# Substitutions in a nanobody against a DUF3090 family protein

The target is a DUF3090 family protein from a Chloroflexota bacterium.

Target sequence: MTLDLGTARGVDARAIGKPGERTFQLRVVGATEEAAALWLEKQQLQALSLAFSQVLAQTGGEDTPATDLAFFPDPPDADVHVGRMAVGYDPADKTVVIQAYDLTSDEDGAPDILMRITSVDVAQLSTRLKEMIAGGRPTCPLCGVPLDSSGHTCIRSNGHSEQPVPRDRMEDDDSEAQR

Starting nanobody, numbered sequentially along the chain: QVQLQESGGGLVQAGGSLRLSCAASERIDNLFRMGWFRQGPGKEREFAAAILVNTGTTYYADSVKGRFTISRDNDKNTVYLQMNSLKPDDTAVYYCAASRELEIDPDGNFRFGDYWGQGTQVTVSS

Computed backbone of the complex, before any changes:
Amino acid sequence: MTLDLGTARGVDARAIGKPGERTFQLRVVGATEEAAALWLEKQQLQALSLAFSQVLAQTGGEDTPATDLAFFPDPPDADVHVGRMAVGYDPADKTVVIQAYDLTSDEDGAPDILMRITSVDVAQLSTRLKEMIAGGRPTCPLCGVPLDSSGHTCIRSNGHSEQPVPRDRMEDDDSEAQR
Amino acid sequence: QVQLQESGGGLVQAGGSLRLSCAASERIDNLFRMGWFRQGPGKEREFAAAILVNTGTTYYADSVKGRFTISRDNDKNTVYLQMNSLKPDDTAVYYCAASRELEIDPDGNFRFGDYWGQGTQVTVSS
Repeated sequence: MTLDLGTARGVDARAIGKPGERTFQLRVVGATEEAAALWLEKQQLQALSLAFSQVLAQTGGEDTPATDLAFFPDPPDADVHVGRMAVGYDPADKTVVIQAYDLTSDEDGAPDILMRITSVDVAQLSTRLKEMIAGGRPTCPLCGVPLDSSGHTCIRSNGHSEQPVPRDRMEDDDSEAQR
Repeated sequence: QVQLQESGGGLVQAGGSLRLSCAASERIDNLFRMGWFRQGPGKEREFAAAILVNTGTTYYADSVKGRFTISRDNDKNTVYLQMNSLKPDDTAVYYCAASRELEIDPDGNFRFGDYWGQGTQVTVSS
């Protein structure tokens, strides 16, 4: 059963826990004020940040100062530990469309959460996601991943590129992009 | 459903160049990304290059970096792969691929290739 939040009236994101052991939460208040908390791992947050950067570039927008929700229900109406998600863009509505599936859900095509996020809110979220990802470290300009001494491997790279290399779901093989 | 049609393949001498084209049946700015994969004789299909349609950000496999350039022309709904300094090892069927949505798995990896073309043969002679 899908909870369709419509166009969010408010969104924010936060990290919970100690450095190195953080869990990340996206909080959304829907058009009819239903509230959802979506829990993400760091790699999912990084992917979402890249998707938001793509939308901002497409719409001519740019990051804006992050804003936190003044109020968020506890408990929320939905509390999802995100498995997979799909991120699209609706140019007619100028919204990012997010479908989120709980870790326990099948990939049968019915998301647990459906939401739309405006460009204004994406600009705020993008700033917050980058802050949470970086923890104050410099980030890759291509994908937003923090740079460290181990060498940055973009998700589209076989370990040697400065740019991401798509590797998953390429005909059911692991990353083969070595040539 | 998006249909992709590759063109520009053929026979070329080592050291030569070719430009592949991939025409989409709809506006490419409705797609999140497009790219090229290749399958050499007796080999698995492998990633070659990709472009995020909305940002123009490009990605290359190490084996083609510096020799291949991916680009787009939104007015023609077409993505190109300029292949320079070709080697016999570049001989393959080249497939165009596209994704309408960025599907993110539980590990944070992106899925690619909701839509695929039929492929175009590139043969590099020594």

Every structure and every effect on binding described here comes from computation, not from experiment.

1. Which direction does predicted binding move with I104G+F110L? Sharply downward. In the starting design, binder I104 rests against target A47 and M85, and binder F110 against target A47 and L50. The variant cannot be placed reliably. Removing hydrophobic bulk probably undermines this patch, though the two substitutions cannot be judged separately.

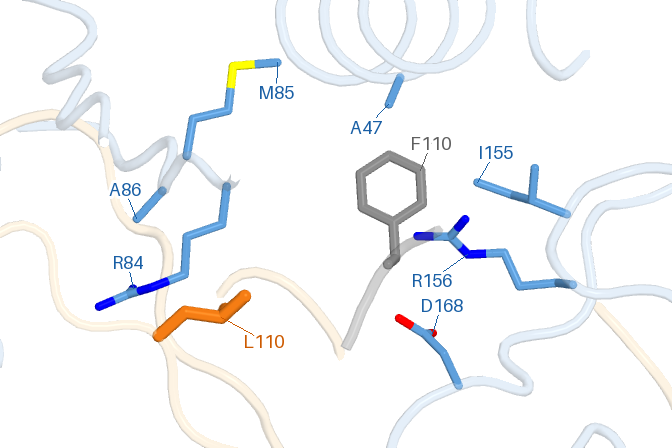
F110L overlaid on the earlier pose, with the old side chain gray, the new one orange, and target residues including A47 and M85 blue. Throughout, dashed lines are the polar contacts of just the one model drawn; a bond that most other predictions lack is treated as absent in the text.

2. Should L52A+G108P bind worse than the best design so far? Yes, it is predicted to bind far worse. Binder L52 lies against target Q54, while binder G108 grazes target Q43, Q44 and A47. No dependable pose emerges afterward. Alanine may leave a gap, or proline may distort the CDR3 loop.

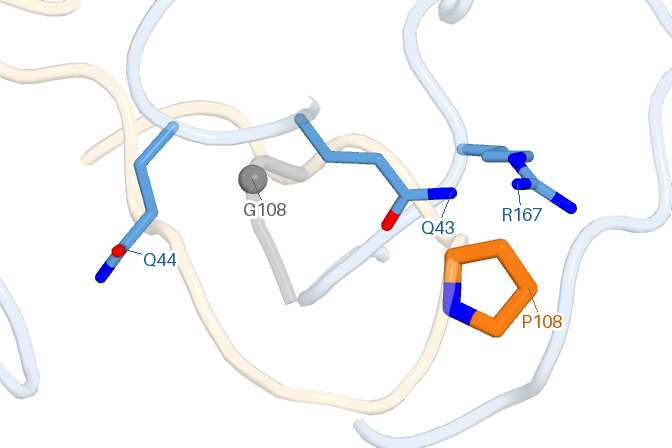
G108P overlaid on the earlier pose, near target Q43, Q44 and R167.

3. Does N54I+N109I strengthen the binder's hold? No, modelled binding gets weaker. Binder N54 contacts target Q58, whereas binder N109 has no consistent partner. Isoleucine may suit that polar neighbor poorly, but the variant's placement is too uncertain to tell.

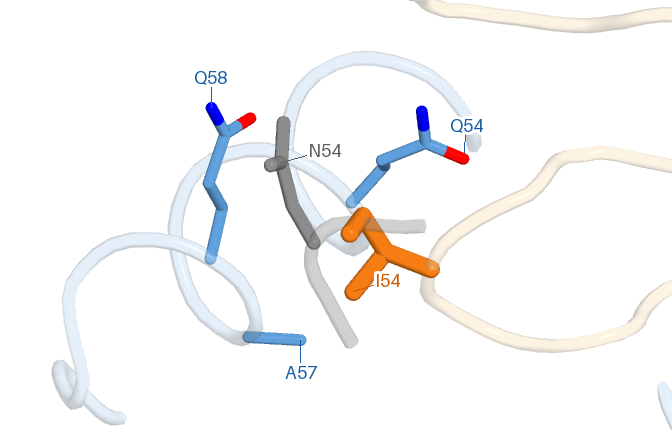
N54I beside target Q54, A57 and Q58.

4. Which way does computed binding move with T55I+D105N? Upward, and both substitutions are carried forward. In CDR2, T55 touches target A57; I55 instead meets target S53 and Q54, with a backbone hydrogen bond to the latter. Binder position 105 stays marginal. As the pose shifts, binder F32 gains target A51 and binder I104 gains target Q44, while binder F110 loses target L50. The larger hydrophobic side chain may cover the helix better.

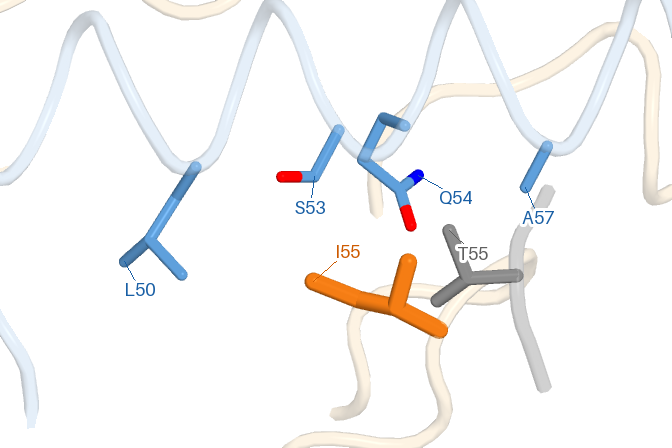
T55I beside target L50, S53, Q54 and A57.

5. Should F32L+P106Q weaken binding relative to the best design so far? No, it is expected to bind better, and both are kept. In CDR1, L32 gives up the ring's contacts with target A51, Q54, V55 and G88 but retains a backbone hydrogen bond to Q54. Binder Q106 still touches target L103 and, in a shifted pose, bonds backbone to backbone with target G83. Proline lacks a backbone NH, so replacing it plausibly helps, although neither substitution is tested alone.

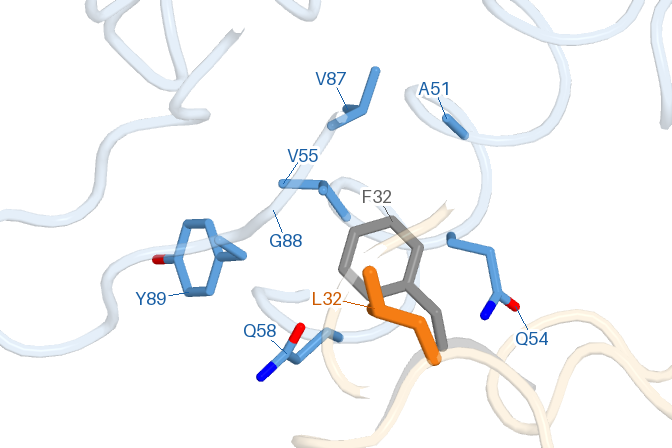
F32L among target A51, Q54, V55 and G88.

6. Does G113K tighten the hold on the target? No, predicted binding weakens. Neither residue at this CDR3 position makes a lasting target contact. The pose moves, with binder F112 reaching target M170 and binder E101 leaving target V87. The contacts offer no clear cause, though the loop may need glycine's flexibility.

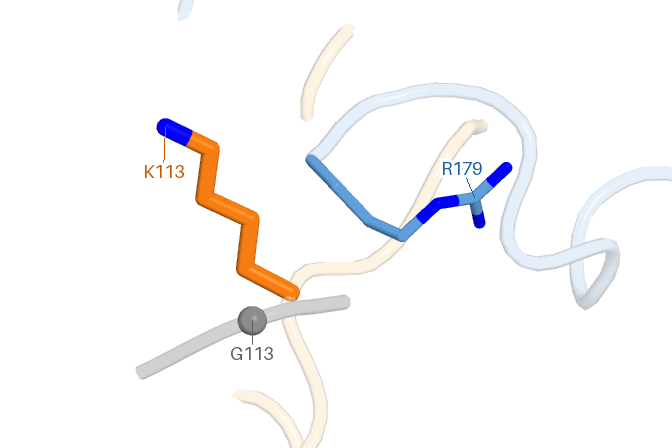
G113K with target R179.

7. Where does modelled binding go with Y59K+G108L? Steeply downward. Binder Y59 brushes target L50, and K59 loses that touch. Binder L108 settles against target Q43, which glycine only skims. Meanwhile, binder L31 and L32 gain contacts with target Q54, but binder L52 loses both target L50 and Q54. Loosening CDR2 from the helix may outweigh the gains.

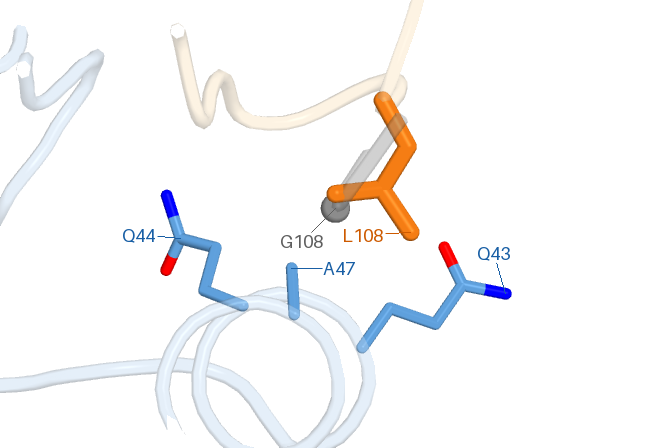
G108L beside target Q43, Q44 and A47.

8. Is L52N+E103T expected to bind worse than the best design so far? Yes, worse. Binder L52 covers target L50 and Q54, whereas N52 hardly reaches Q54. Binder T103 sits against target R84, which E103 only grazes in this design. The pose shifts, and binder L32 and N54 lose their backbone hydrogen bonds to target Q54. A polar residue at binder position 52 probably supports this patch less well.

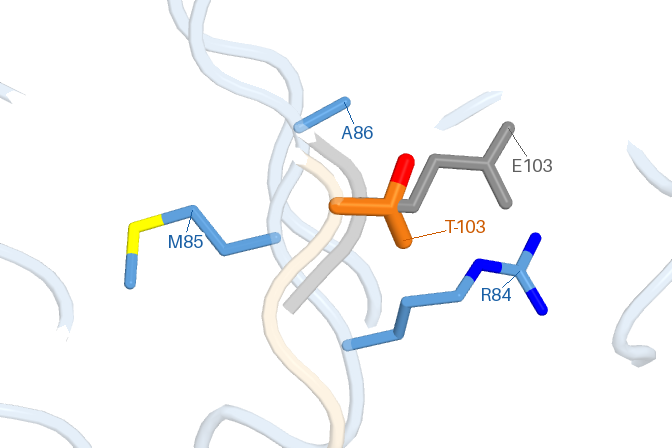
E103T beside target R84, M85 and A86.

9. Does L52I strengthen binding? No, computed binding gets far weaker. Leucine's contacts with target L50 and Q54 give way to a complex with no trustworthy pose. The two side chains have the same size and similar hydrophobicity, so shape is the likely cause: isoleucine branches closer to the backbone.

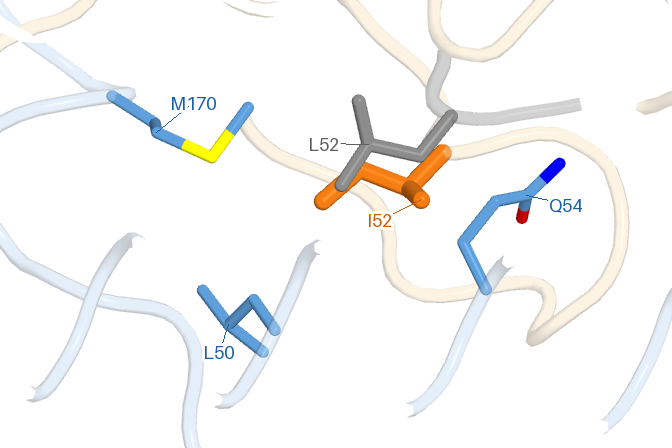
L52I with target L50, Q54 and M170.

10. Which direction does predicted binding take with N105D? Upward, and this return to the starting residue is kept. Binder N105 has a backbone hydrogen bond to target Q44, while D105 only skims target Q44, G83 and R84. Binder I104 also loses target Q44 and L48. These losses do not explain the gain, though aspartate's charge may complement target R84. The result suggests that T55I drives the improvement in trial 4.

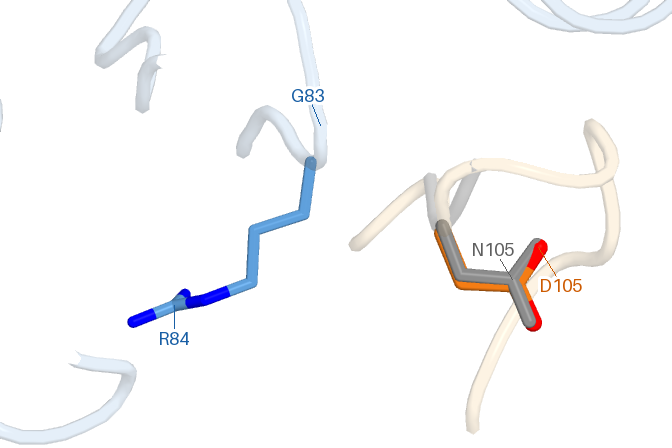
N105D near target G83 and R84.

11. Should L32R+I104L bind less well than the best design so far? Yes, far less well in the prediction. Binder L32 has a backbone hydrogen bond to target Q54, and binder I104 fits against target A47 and M85 while pairing with the M85 backbone. The variant finds no convincing pose. Either a bulky charge or altered branching could spoil the fit.

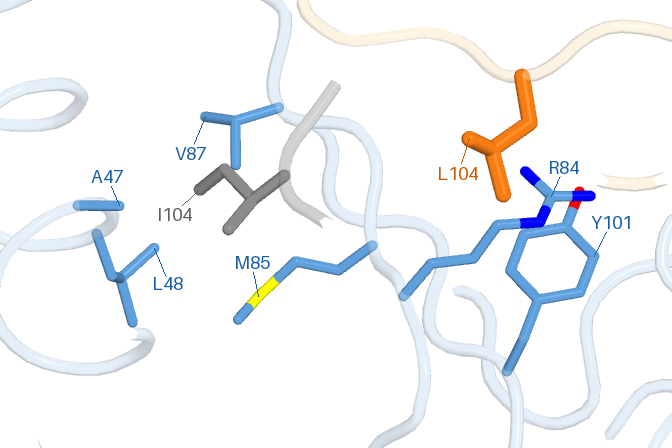
I104L overlaid on the earlier pose, among target A47, L48, M85 and V87.

12. Does D29E+L102W improve the binder's grip? No, modelled binding becomes much weaker. Binder D29 only brushes target Q58, but binder L102 nestles against target A51 and Q54 and pairs with the V87 backbone. The variant's position is unresolved. Tryptophan may be too large for the space between helix and strand, though D29E could contribute.

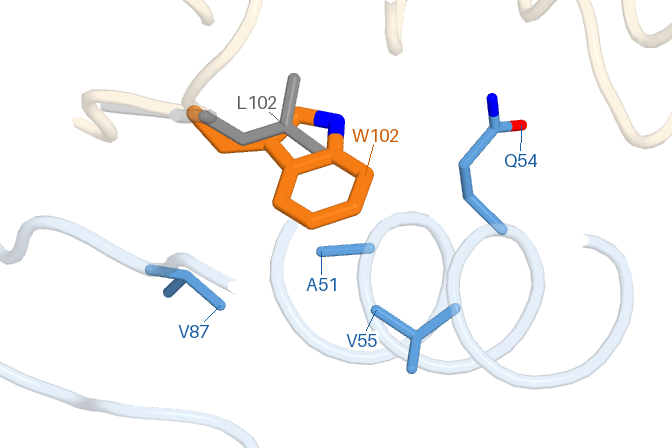
L102W among target A51, Q54, V55 and V87.

13. Which way does computed binding go with N54K+D105Q? Downward. Binder K54 keeps asparagine's backbone hydrogen bond to target Q54 and its contact with Q58, and adds packing against target Q54 and A57. Binder position 105 remains peripheral, while binder I104 trades packing against target M85 for Q44 and L48. That trade, the lysine or the loss of aspartate's charge could be responsible.

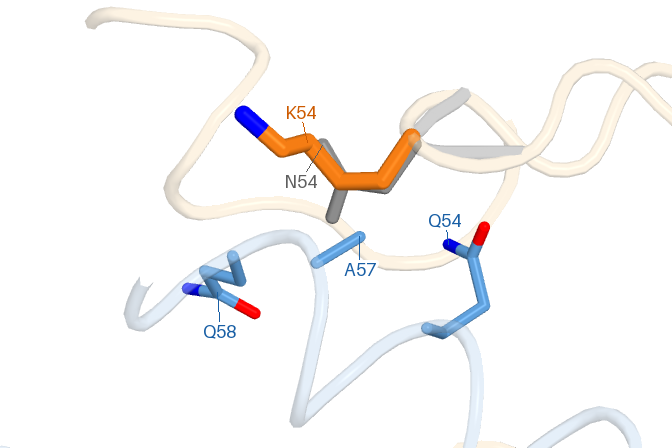
N54K near target Q54, A57 and Q58, with the old binder overlaid on the new pose.

14. Should L52F+I55L bind worse than the best design so far? No, it is predicted to bind better, and both are carried forward. Each position keeps its partners: target L50 and Q54 for F52, and target S53 and Q54 for L55. As the pose shifts, binder L32 closes against target Q54, and binder N54 gains a hydrogen bond to it and a contact with target A57. The pair seems to fit the helix better, despite a lost salt bridge between binder R111 and target E107.

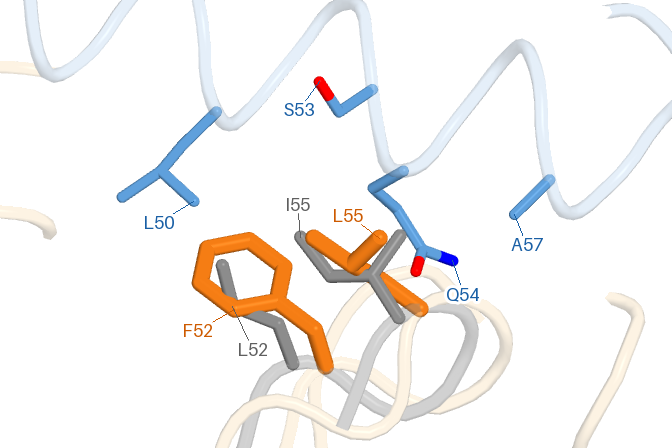
L52F+I55L beside target L50, S53, Q54 and A57.

15. Does L55Q+R100A strengthen the hold on the target? No, expected binding falls sharply. Binder Q55 keeps leucine's contacts with target S53 and Q54, while A100 loses arginine's faint touch on target G88. The pose shifts, and binder N54 loses a hydrogen bond to target Q54. Reduced hydrophobic cover or lost support within CDR3 may add to the damage.

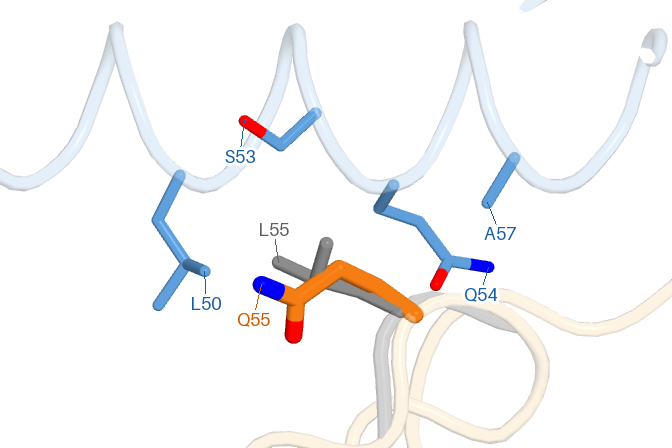
L55Q near target L50, S53, Q54 and A57, with the old binder overlaid on the new pose.

16. Which direction does predicted binding move with N54R? Far downward. Binder R54 gains a hydrogen bond to the target Q58 backbone but retains only the backbone bond to target Q54, losing asparagine's other hydrogen bond and packing there. The shifted pose separates binder E101 from target A86 and brings binder D62 near the like-charged target E176. A short amide appears to fit better than a long, charged side chain.

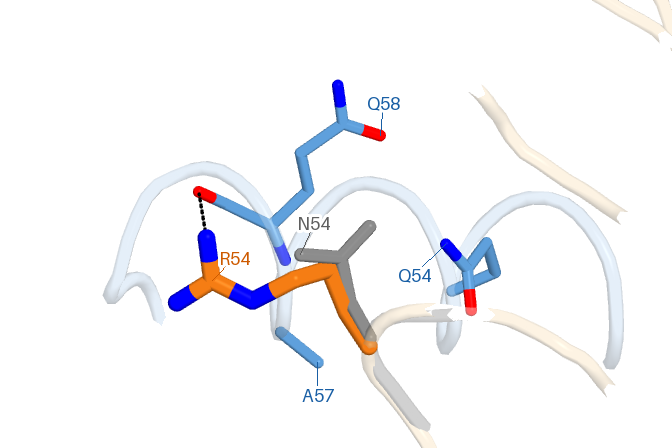
N54R near target Q54, A57 and Q58, with the old binder overlaid on the new pose.

The best design overall comes from trial 14. It carries F32L+L52F+T55L+P106Q and is predicted to bind far better than the start, with a confidently modelled interface.

Final sequence: QVQLQESGGGLVQAGGSLRLSCAASERIDNLLRMGWFRQGPGKEREFAAAIFVNLGTTYYADSVKGRFTISRDNDKNTVYLQMNSLKPDDTAVYYCAASRELEIDQDGNFRFGDYWGQGTQVTVSS

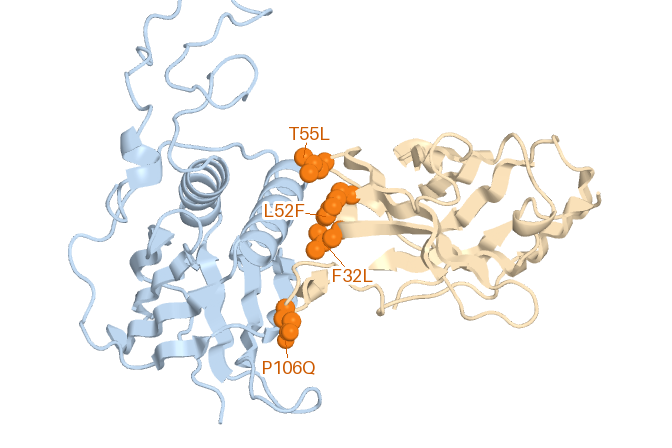
The final complex, with the target pale blue, the binder pale orange and side chains that differ from the start as orange spheres.

The predictions favor a binder that engages both a strand and a helix of this target. Along the strand, binder L102, I104 and Q106 pair with the backbones of target V87, M85 and G83, while the leucine and isoleucine side chains reach target A51 and A47. Binder F110 covers target A47 and L50, binder E101 hydrogen-bonds to target Q99, and binder E103 forms a salt bridge with target R84. Aspartate is preferred to asparagine at binder position 105.

Around target Q54 on the helix, they favor binder F52 with L55, a short amide at 54, and L32, which is tested only together with Q106. They disfavor isoleucine at binder position 52, arginine at 54 and lysine at 113. Paired substitutions also caution, less conclusively, against small or polar residues at 52, polar ones at 55, and replacing binder L102, I104 or G108.